The target is a DUF3168 domain-containing protein from Mycetocola reblochoni. Its site combines one face of a helix, the end of a neighbouring helix and the nearby loops, and the binder is a 126-residue nanobody.

Target sequence: MVNVEAALVQYLNGTGVVQAFTDVPADRPAQFVTVERTGGALSSVVRDQVSLAVQVWGGTRYEASELALTVRDTITRSVFNIPGFARVRVEGLYNFPDPDSKQARYQLTVEVIARADY

Starting nanobody: DVQLVESGGGLVQAGGSLRVSCAASGRTSSINAMGWFRQAPGKEREFVAAIAWKVGITYYADSVKGRFTISRDSAKNTVYLQMNSLKPEDTAVYYCAATNGPMLGLRTSDDYVDYWGQGTQVTVSS

In silico complex, binder last:
């Protein structure tokens, strides 16, 4: 059984595209990504359906939107690079600024189908 | 202890094409991304394009999107910049850059660059 959240974080870091975390770090880089599982269900004995929120932090609002497009492309490629990922879809991309810090941030809603027998 | 050596610069007419390349040698295993910056006379050095080494994800400055293509040959540790539809405004010294950090950091600041090449001149005439 693949821990989809951890696998996506490891993949993003391994690509060298952007730094990724499961929690907002205490010492925030100028640009980074957070990945959080928001739901999902074991849809069959062989399929695990996982919903993720991926938040892209950085820069100005324009810069964060551009980073989110690149991160979306990188996440879409994860199906070819993470063992056990059968399907990856980015279902949404929207402006989601941090209310506390006012830091620019975009959110991606990501659906993953992973092999449950893996 | 990484060395970057650019080649392929020169003079080209507006509307023409040119390919520059950059070969990396030394302790290259820690390189996450490579890319190009350029500096025109009297201007600050600006980001042009980058490629994430392992996955081939690319990122371009708005001024070159659709005209320039960055690519890599991982067997030769070499990055290329194919420059098409060249304009006089593209005249600059083009610097190869490499980083041990994230590719997207290169867009925000040249402080993210860990290794620089010496540069190659590209001149676009009318």

All structures and binding changes here are computed predictions, not measurements. Numbering is sequential along each chain and follows no antibody scheme.

In the starting model, Met103 and Leu104 of CDR3 pair backbone to backbone with the target's Gly16–Val17 segment, and Leu104 lies against target Val17, Val18, Leu67 and Thr70. CDR2 reaches target Thr15, Val17, Asp73 and Arg77, while binder Lys65 and Arg107 form salt bridges with target Glu66 and Glu63, respectively. Each variant is made from the running best, initially this design, and compared with it.

Predicted binding to the target under I57T is severely impaired. Ile57 in CDR2 rests against target Val17, Asp73 and Arg77, and with threonine the nanobody cannot be placed reliably. Threonine keeps the branching but is shorter and polar, so it probably covers this patch poorly. Ile57 stays.

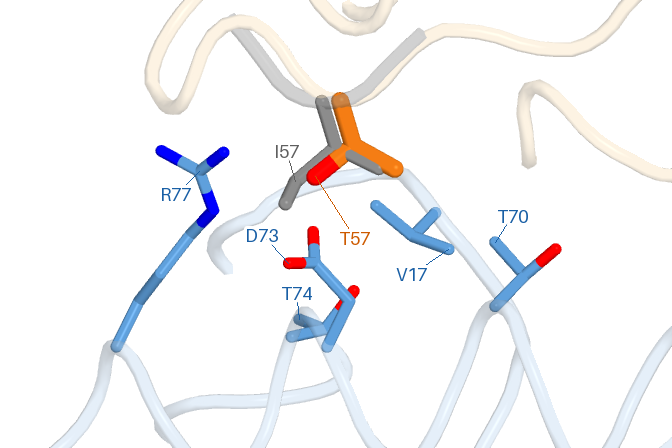
I57T, with the old side chain in gray, the new one in orange, and target Val17, Thr70, Asp73, Thr74 and Arg77 in blue. Dashes in these pictures mark polar contacts in a single prediction; only those that persist from model to model count as bonds in the text.

As far as modelled binding goes, G56Y with G105L is beneficial, and the pair enters the running best. Both glycines only grazed the target. Now Tyr56 in CDR2 makes a backbone hydrogen bond to target Arg77, replacing that of binder Val55, and Leu105 in CDR3 lies on target Ala30 and Gln31. Binder Lys54 also meets target Thr15, although Arg107 loses its salt bridge and Thr108 its packing on target Gln31. Either mutation could account for the gain.

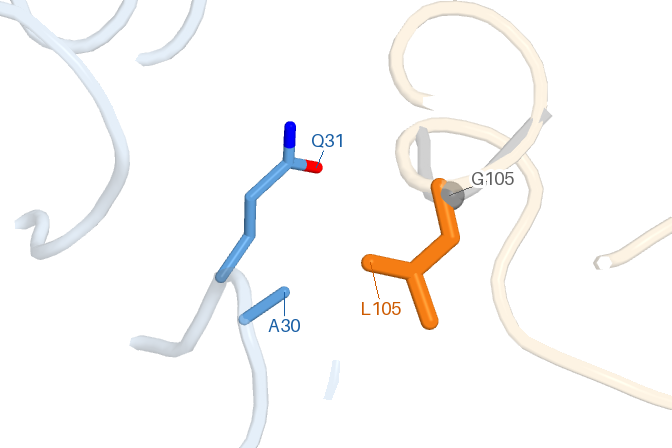
G105L beside target Ala30 and Gln31.

Bearing R107S, the nanobody is predicted to bind more strongly, and the serine is kept. Arg107 in CDR3 had been left without a steady partner, and Ser107 just brushes target Gln31. Binder Tyr59 gains contact with target Thr70, while Thr108 gives up a hydrogen bond to target Gln31. Removing a long, unpaired side chain may let the loop settle.

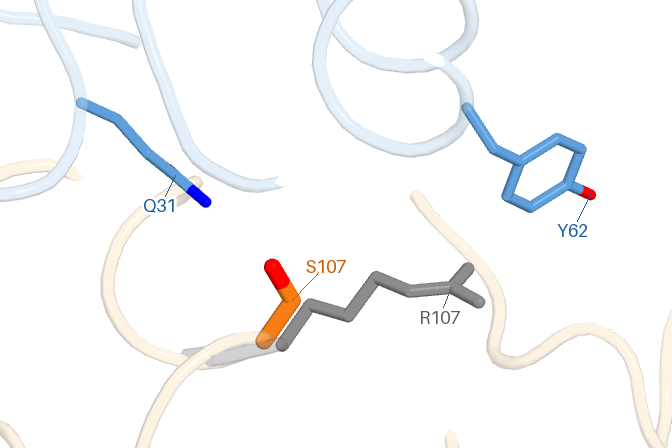
R107S with target Gln31 and Tyr62.

L104H makes predicted binding far weaker and is dropped. Leu104 sits where the target's Val17–Val18 loop meets Leu67 and Thr70 of the helix, and histidine leaves no dependable model of the complex. A flat, polar ring is probably a poor match for this largely aliphatic surface.

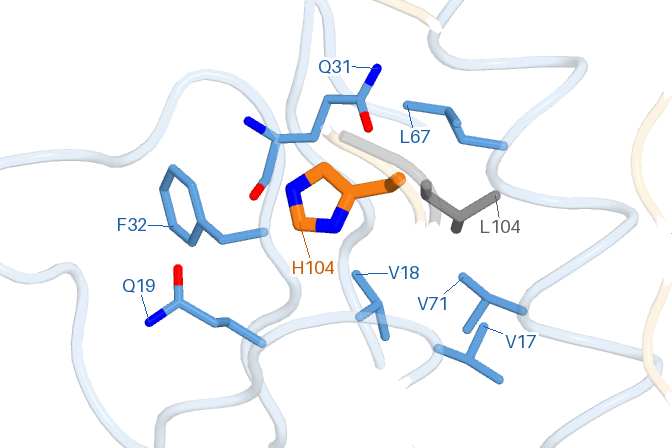
L104H overlaid on the earlier pose, among target Val17, Val18, Phe32, Leu67 and Val71.

The CDR3 combination N100T, P102L and M103F greatly weakens expected affinity and is discarded. Asn100 had no steady contact, but Pro102 lay on target Val18 and Gln19, and Met103 both paired with the target backbone and leaned on Val17. No convincing complex remains. Disturbing that stretch is a plausible cause, though the mutations cannot be separated.

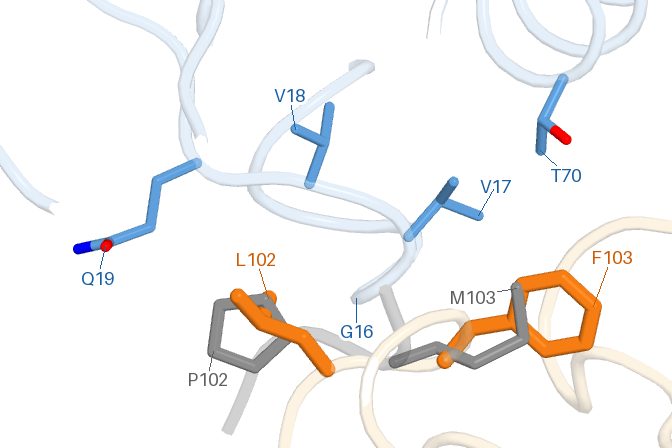
P102L and M103F along target Gly16 to Gln19, with Thr70.

Modelled binding under T108R is essentially preserved. Arginine keeps this CDR3 position's contact with target Gln31 and adds a salt bridge to Glu63. An ion pair near solvent often only repays the cost of desolvating and ordering its partners, which may be the case here. The running best keeps Thr108.

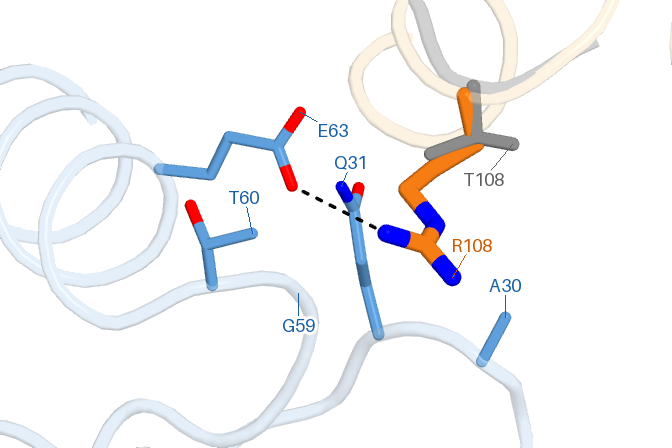
T108R near target Ala30, Gln31 and Glu63.

For predicted binding, N32T with P102V and Y112W is highly detrimental, and none is kept. Asn32 in CDR1 touched target Gly16, Pro102 covered target Val18 and Gln19, and Tyr112 in CDR3 skimmed target Ala30. The variant's placement is uncertain. Losing proline's backbone restraint could matter, but so could either other change.

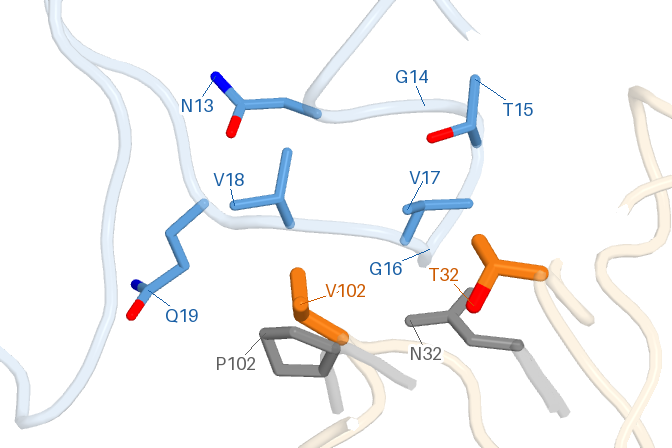
P102V and N32T along target Asn13 to Gln19.

Bearing M103I alone, the nanobody is expected to bind far less strongly, so methionine stays. Met103 hydrogen-bonds through its backbone to target Gly16 and Val17, and isoleucine yields no trustworthy pose. Hydrophobicity is apparently not enough: branching close to the main chain may hinder that pairing or spoil the fit against Val17.

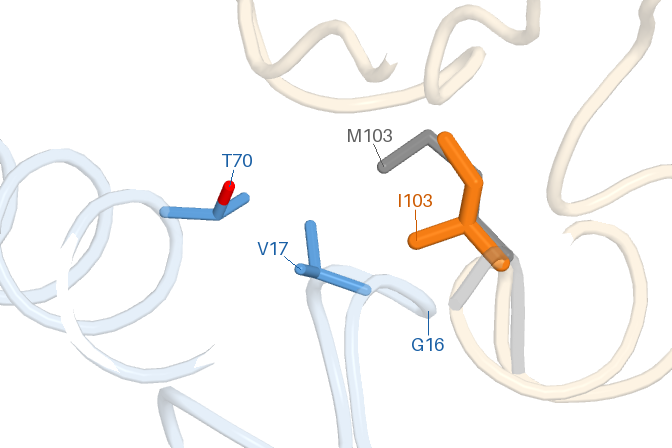
M103I superposed on the earlier pose, with target Gly16, Val17 and Thr70.

Y56W makes computed binding little different, and Tyr56 is retained. Tryptophan keeps the backbone hydrogen bond to target Arg77, although binder Lys54 slips off target Thr15. A contact made through the main chain would plausibly accept either aromatic ring.

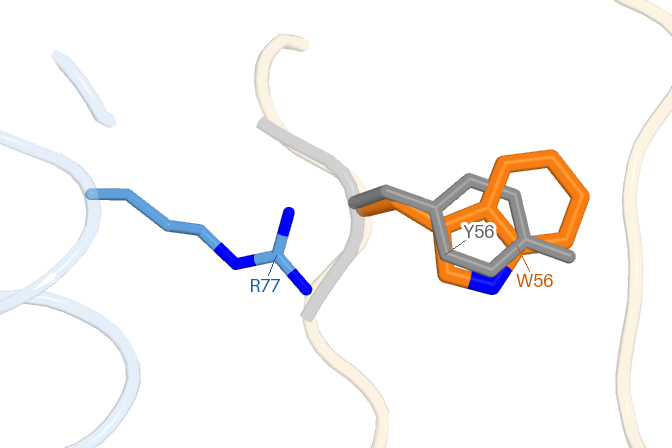
Y56W next to target Arg77.

Together, Y59S, M103R and T108N sharply weaken predicted affinity and are set aside. Tyr59 in CDR2 lay across target Glu66, Leu67 and Thr70, Met103 on target Val17, and Thr108 on target Gln31. With no reliable complex to inspect, the lost ring and the new charge beside Val17 are only suspects.

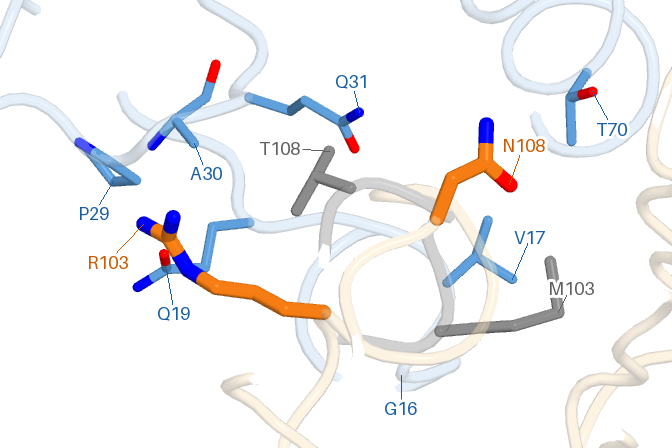
M103R and T108N laid onto the earlier pose, with target Gly16, Val17, Ala30 and Gln31.

Predicted binding under Y59E is greatly impaired, so Tyr59 remains. Glutamate hydrogen-bonds to target Thr70 but forfeits the ring's packing across Glu66, Leu67 and Thr70. It also brings negative charge to an already acidic helix face, which probably compounds the loss.

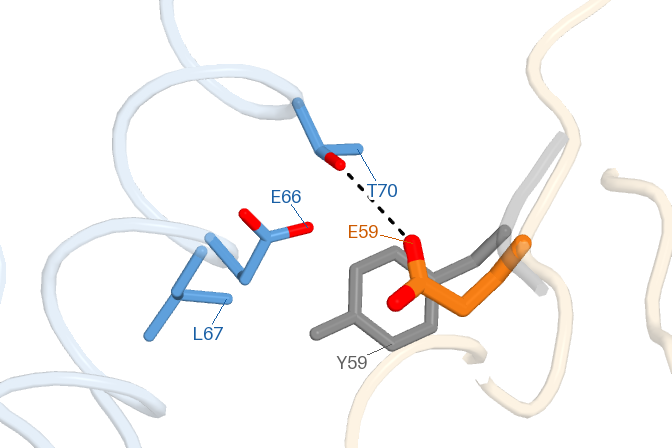
Y59E facing target Glu66, Leu67 and Thr70.

As far as computed binding goes, I57Y is strongly detrimental and is not kept. In the running best, Ile57 nestles among target Val17, Asp73, Thr74 and Arg77, and tyrosine gives no well-defined complex. Since the smaller threonine also fared badly, this spot seems to need a nonpolar side chain of about isoleucine's size.

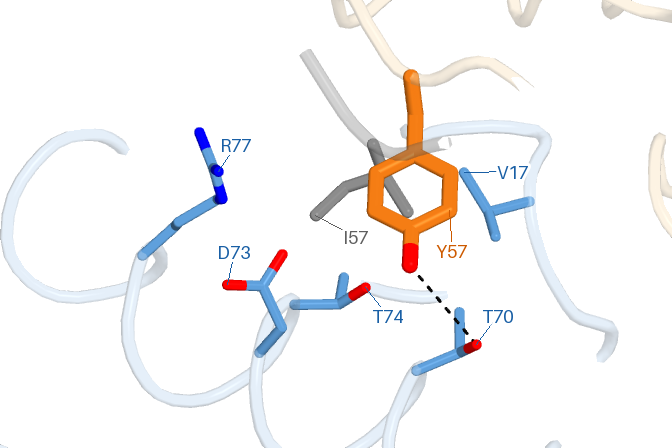
I57Y among target Val17, Asp73, Thr74 and Arg77.

Bearing I31T, the nanobody binds more strongly in the prediction, and this becomes the running best. Neither isoleucine nor threonine at this CDR1 position touches the target consistently, so the contacts do not explain the gain.

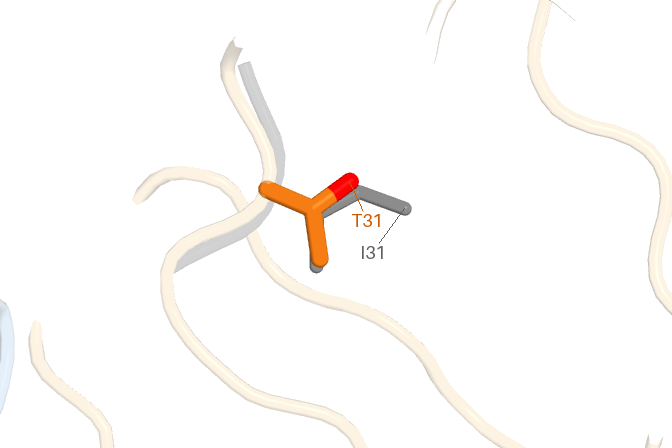
I31T, with no target residue close enough to be drawn.

N32Q, I57Q and M103Q together make modelled binding much weaker and are rejected. They alter the residues that meet target Gly16, Val17 and the helix around Asp73, and the pose becomes unreliable. Polar amides at binder positions 57 and 103 probably suit Val17 poorly, in line with the earlier single mutations there, though no one change is isolated.

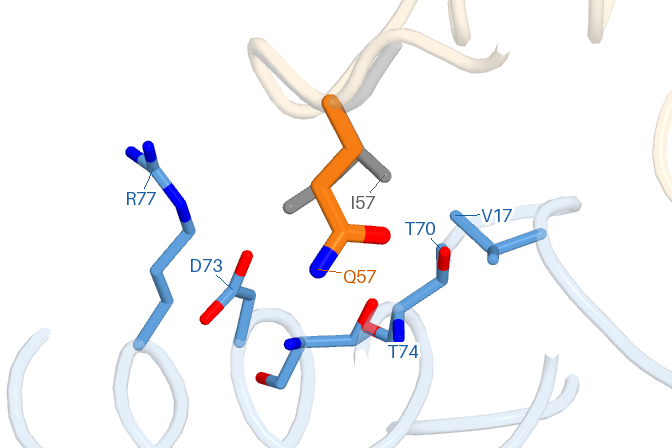
I57Q overlaid on the earlier pose, with target Val17, Asp73, Thr74 and Arg77.

The CDR3 combination G101R, T108N and D111S improves predicted affinity, and all are carried forward. Their own contacts are modest: Arg101 grazes target Gly16 as glycine did, Asn108 only skims target Ala30 and Gln31 where threonine packed on Gln31, and position 111 still has no steady partner. However, binder Leu104 and Leu105 gain backbone hydrogen bonds to target Gln31, while Leu105 leaves Ala30. That suggests a reseated loop, which cannot be credited to any one mutation.

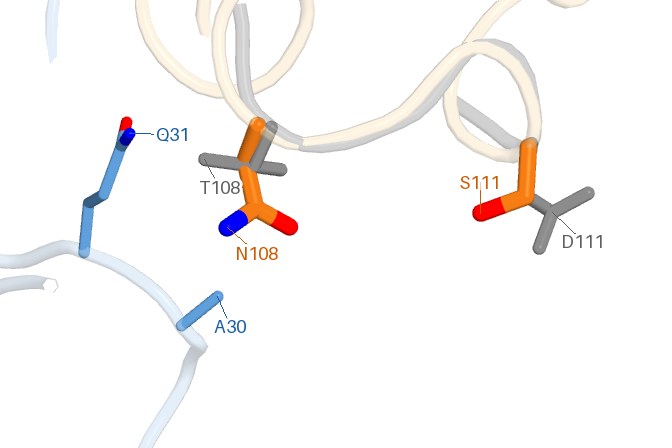
T108N and D111S with target Ala30 and Gln31.

Expected binding under A52I with L105T is severely impaired, and both are dropped. Ala52 in CDR2 lightly touched target Thr15 and Val17, while Leu105 packed against target Gln31 and bonded to it through the backbone. The variant has no credible pose. Crowding at 52, reduced packing at 105, or both could be responsible.

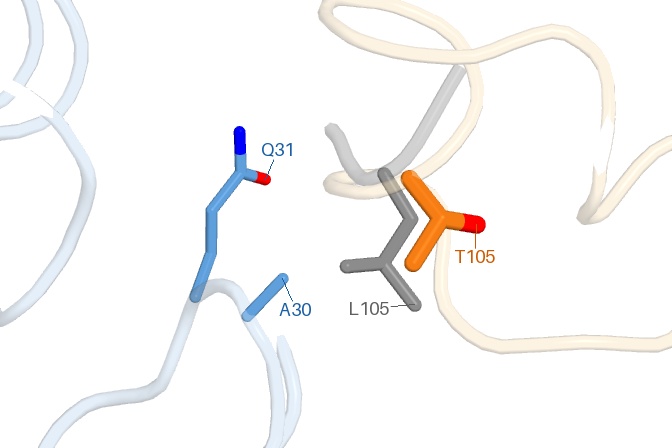
L105T superposed on the earlier pose, beside target Ala30 and Gln31.

For predicted binding, S107V is detrimental, so serine stays. Ser107 by now hydrogen-bonds to target Gln31, whereas valine has no hydroxyl and makes no steady contact. Binder Asn108 picks up a hydrogen bond to Gln31, apparently without making up the difference. Taken with R107S, this suggests that a small polar residue suits the position.

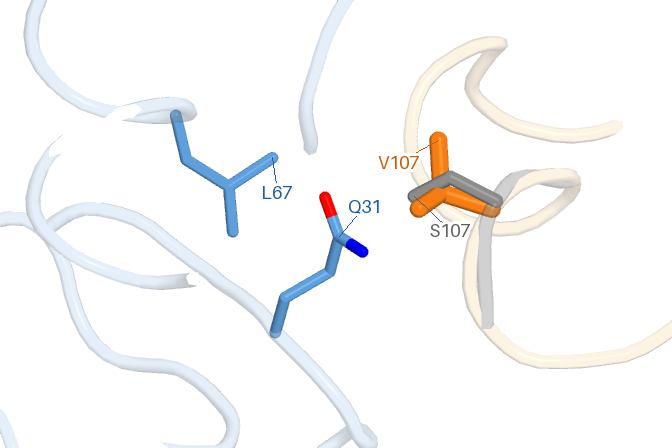
S107V with target Gln31 and Leu67.

The best design overall carries I31T, G56Y, G101R, G105L, R107S, T108N and D111S. Its interface is modelled with confidence, and its predicted binding is far better than that of the starting nanobody.

Final nanobody: DVQLVESGGGLVQAGGSLRVSCAASGRTSSTNAMGWFRQAPGKEREFVAAIAWKVYITYYADSVKGRFTISRDSAKNTVYLQMNSLKPEDTAVYYCAATNRPMLLLSNSDSYVDYWGQGTQVTVSS

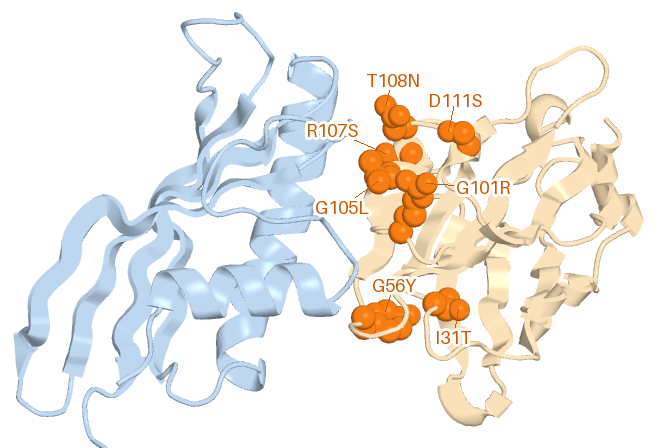
The final complex, with the target in pale blue, the binder in pale orange and the side chains that differ from the start as orange spheres.

The predictions favor a binder that pairs its CDR3 backbone with target Gly16 and Val17 and fits nonpolar side chains over that loop and the adjacent helix. In this nanobody, that means aliphatic Ile57 and Leu104, unbranched Met103 and the ring of Tyr59. Pro102 and Asn32 line the same target loop and are prudent to keep, though they were only changed in combinations. Around target Gln31, the favored arrangement has backbone hydrogen bonds from binder Leu104 and Leu105 and a small hydroxyl side chain at 107. Binder position 56, bonded through its backbone to target Arg77, accepts tyrosine or tryptophan.

The predictions disfavor polar or oversized replacements for Ile57, histidine at 104, branching near the backbone at 103, an acid at 59 and valine at 107. An added salt bridge to target Glu63 brings no clear predicted gain, so close packing and backbone pairing appear to come first on this surface.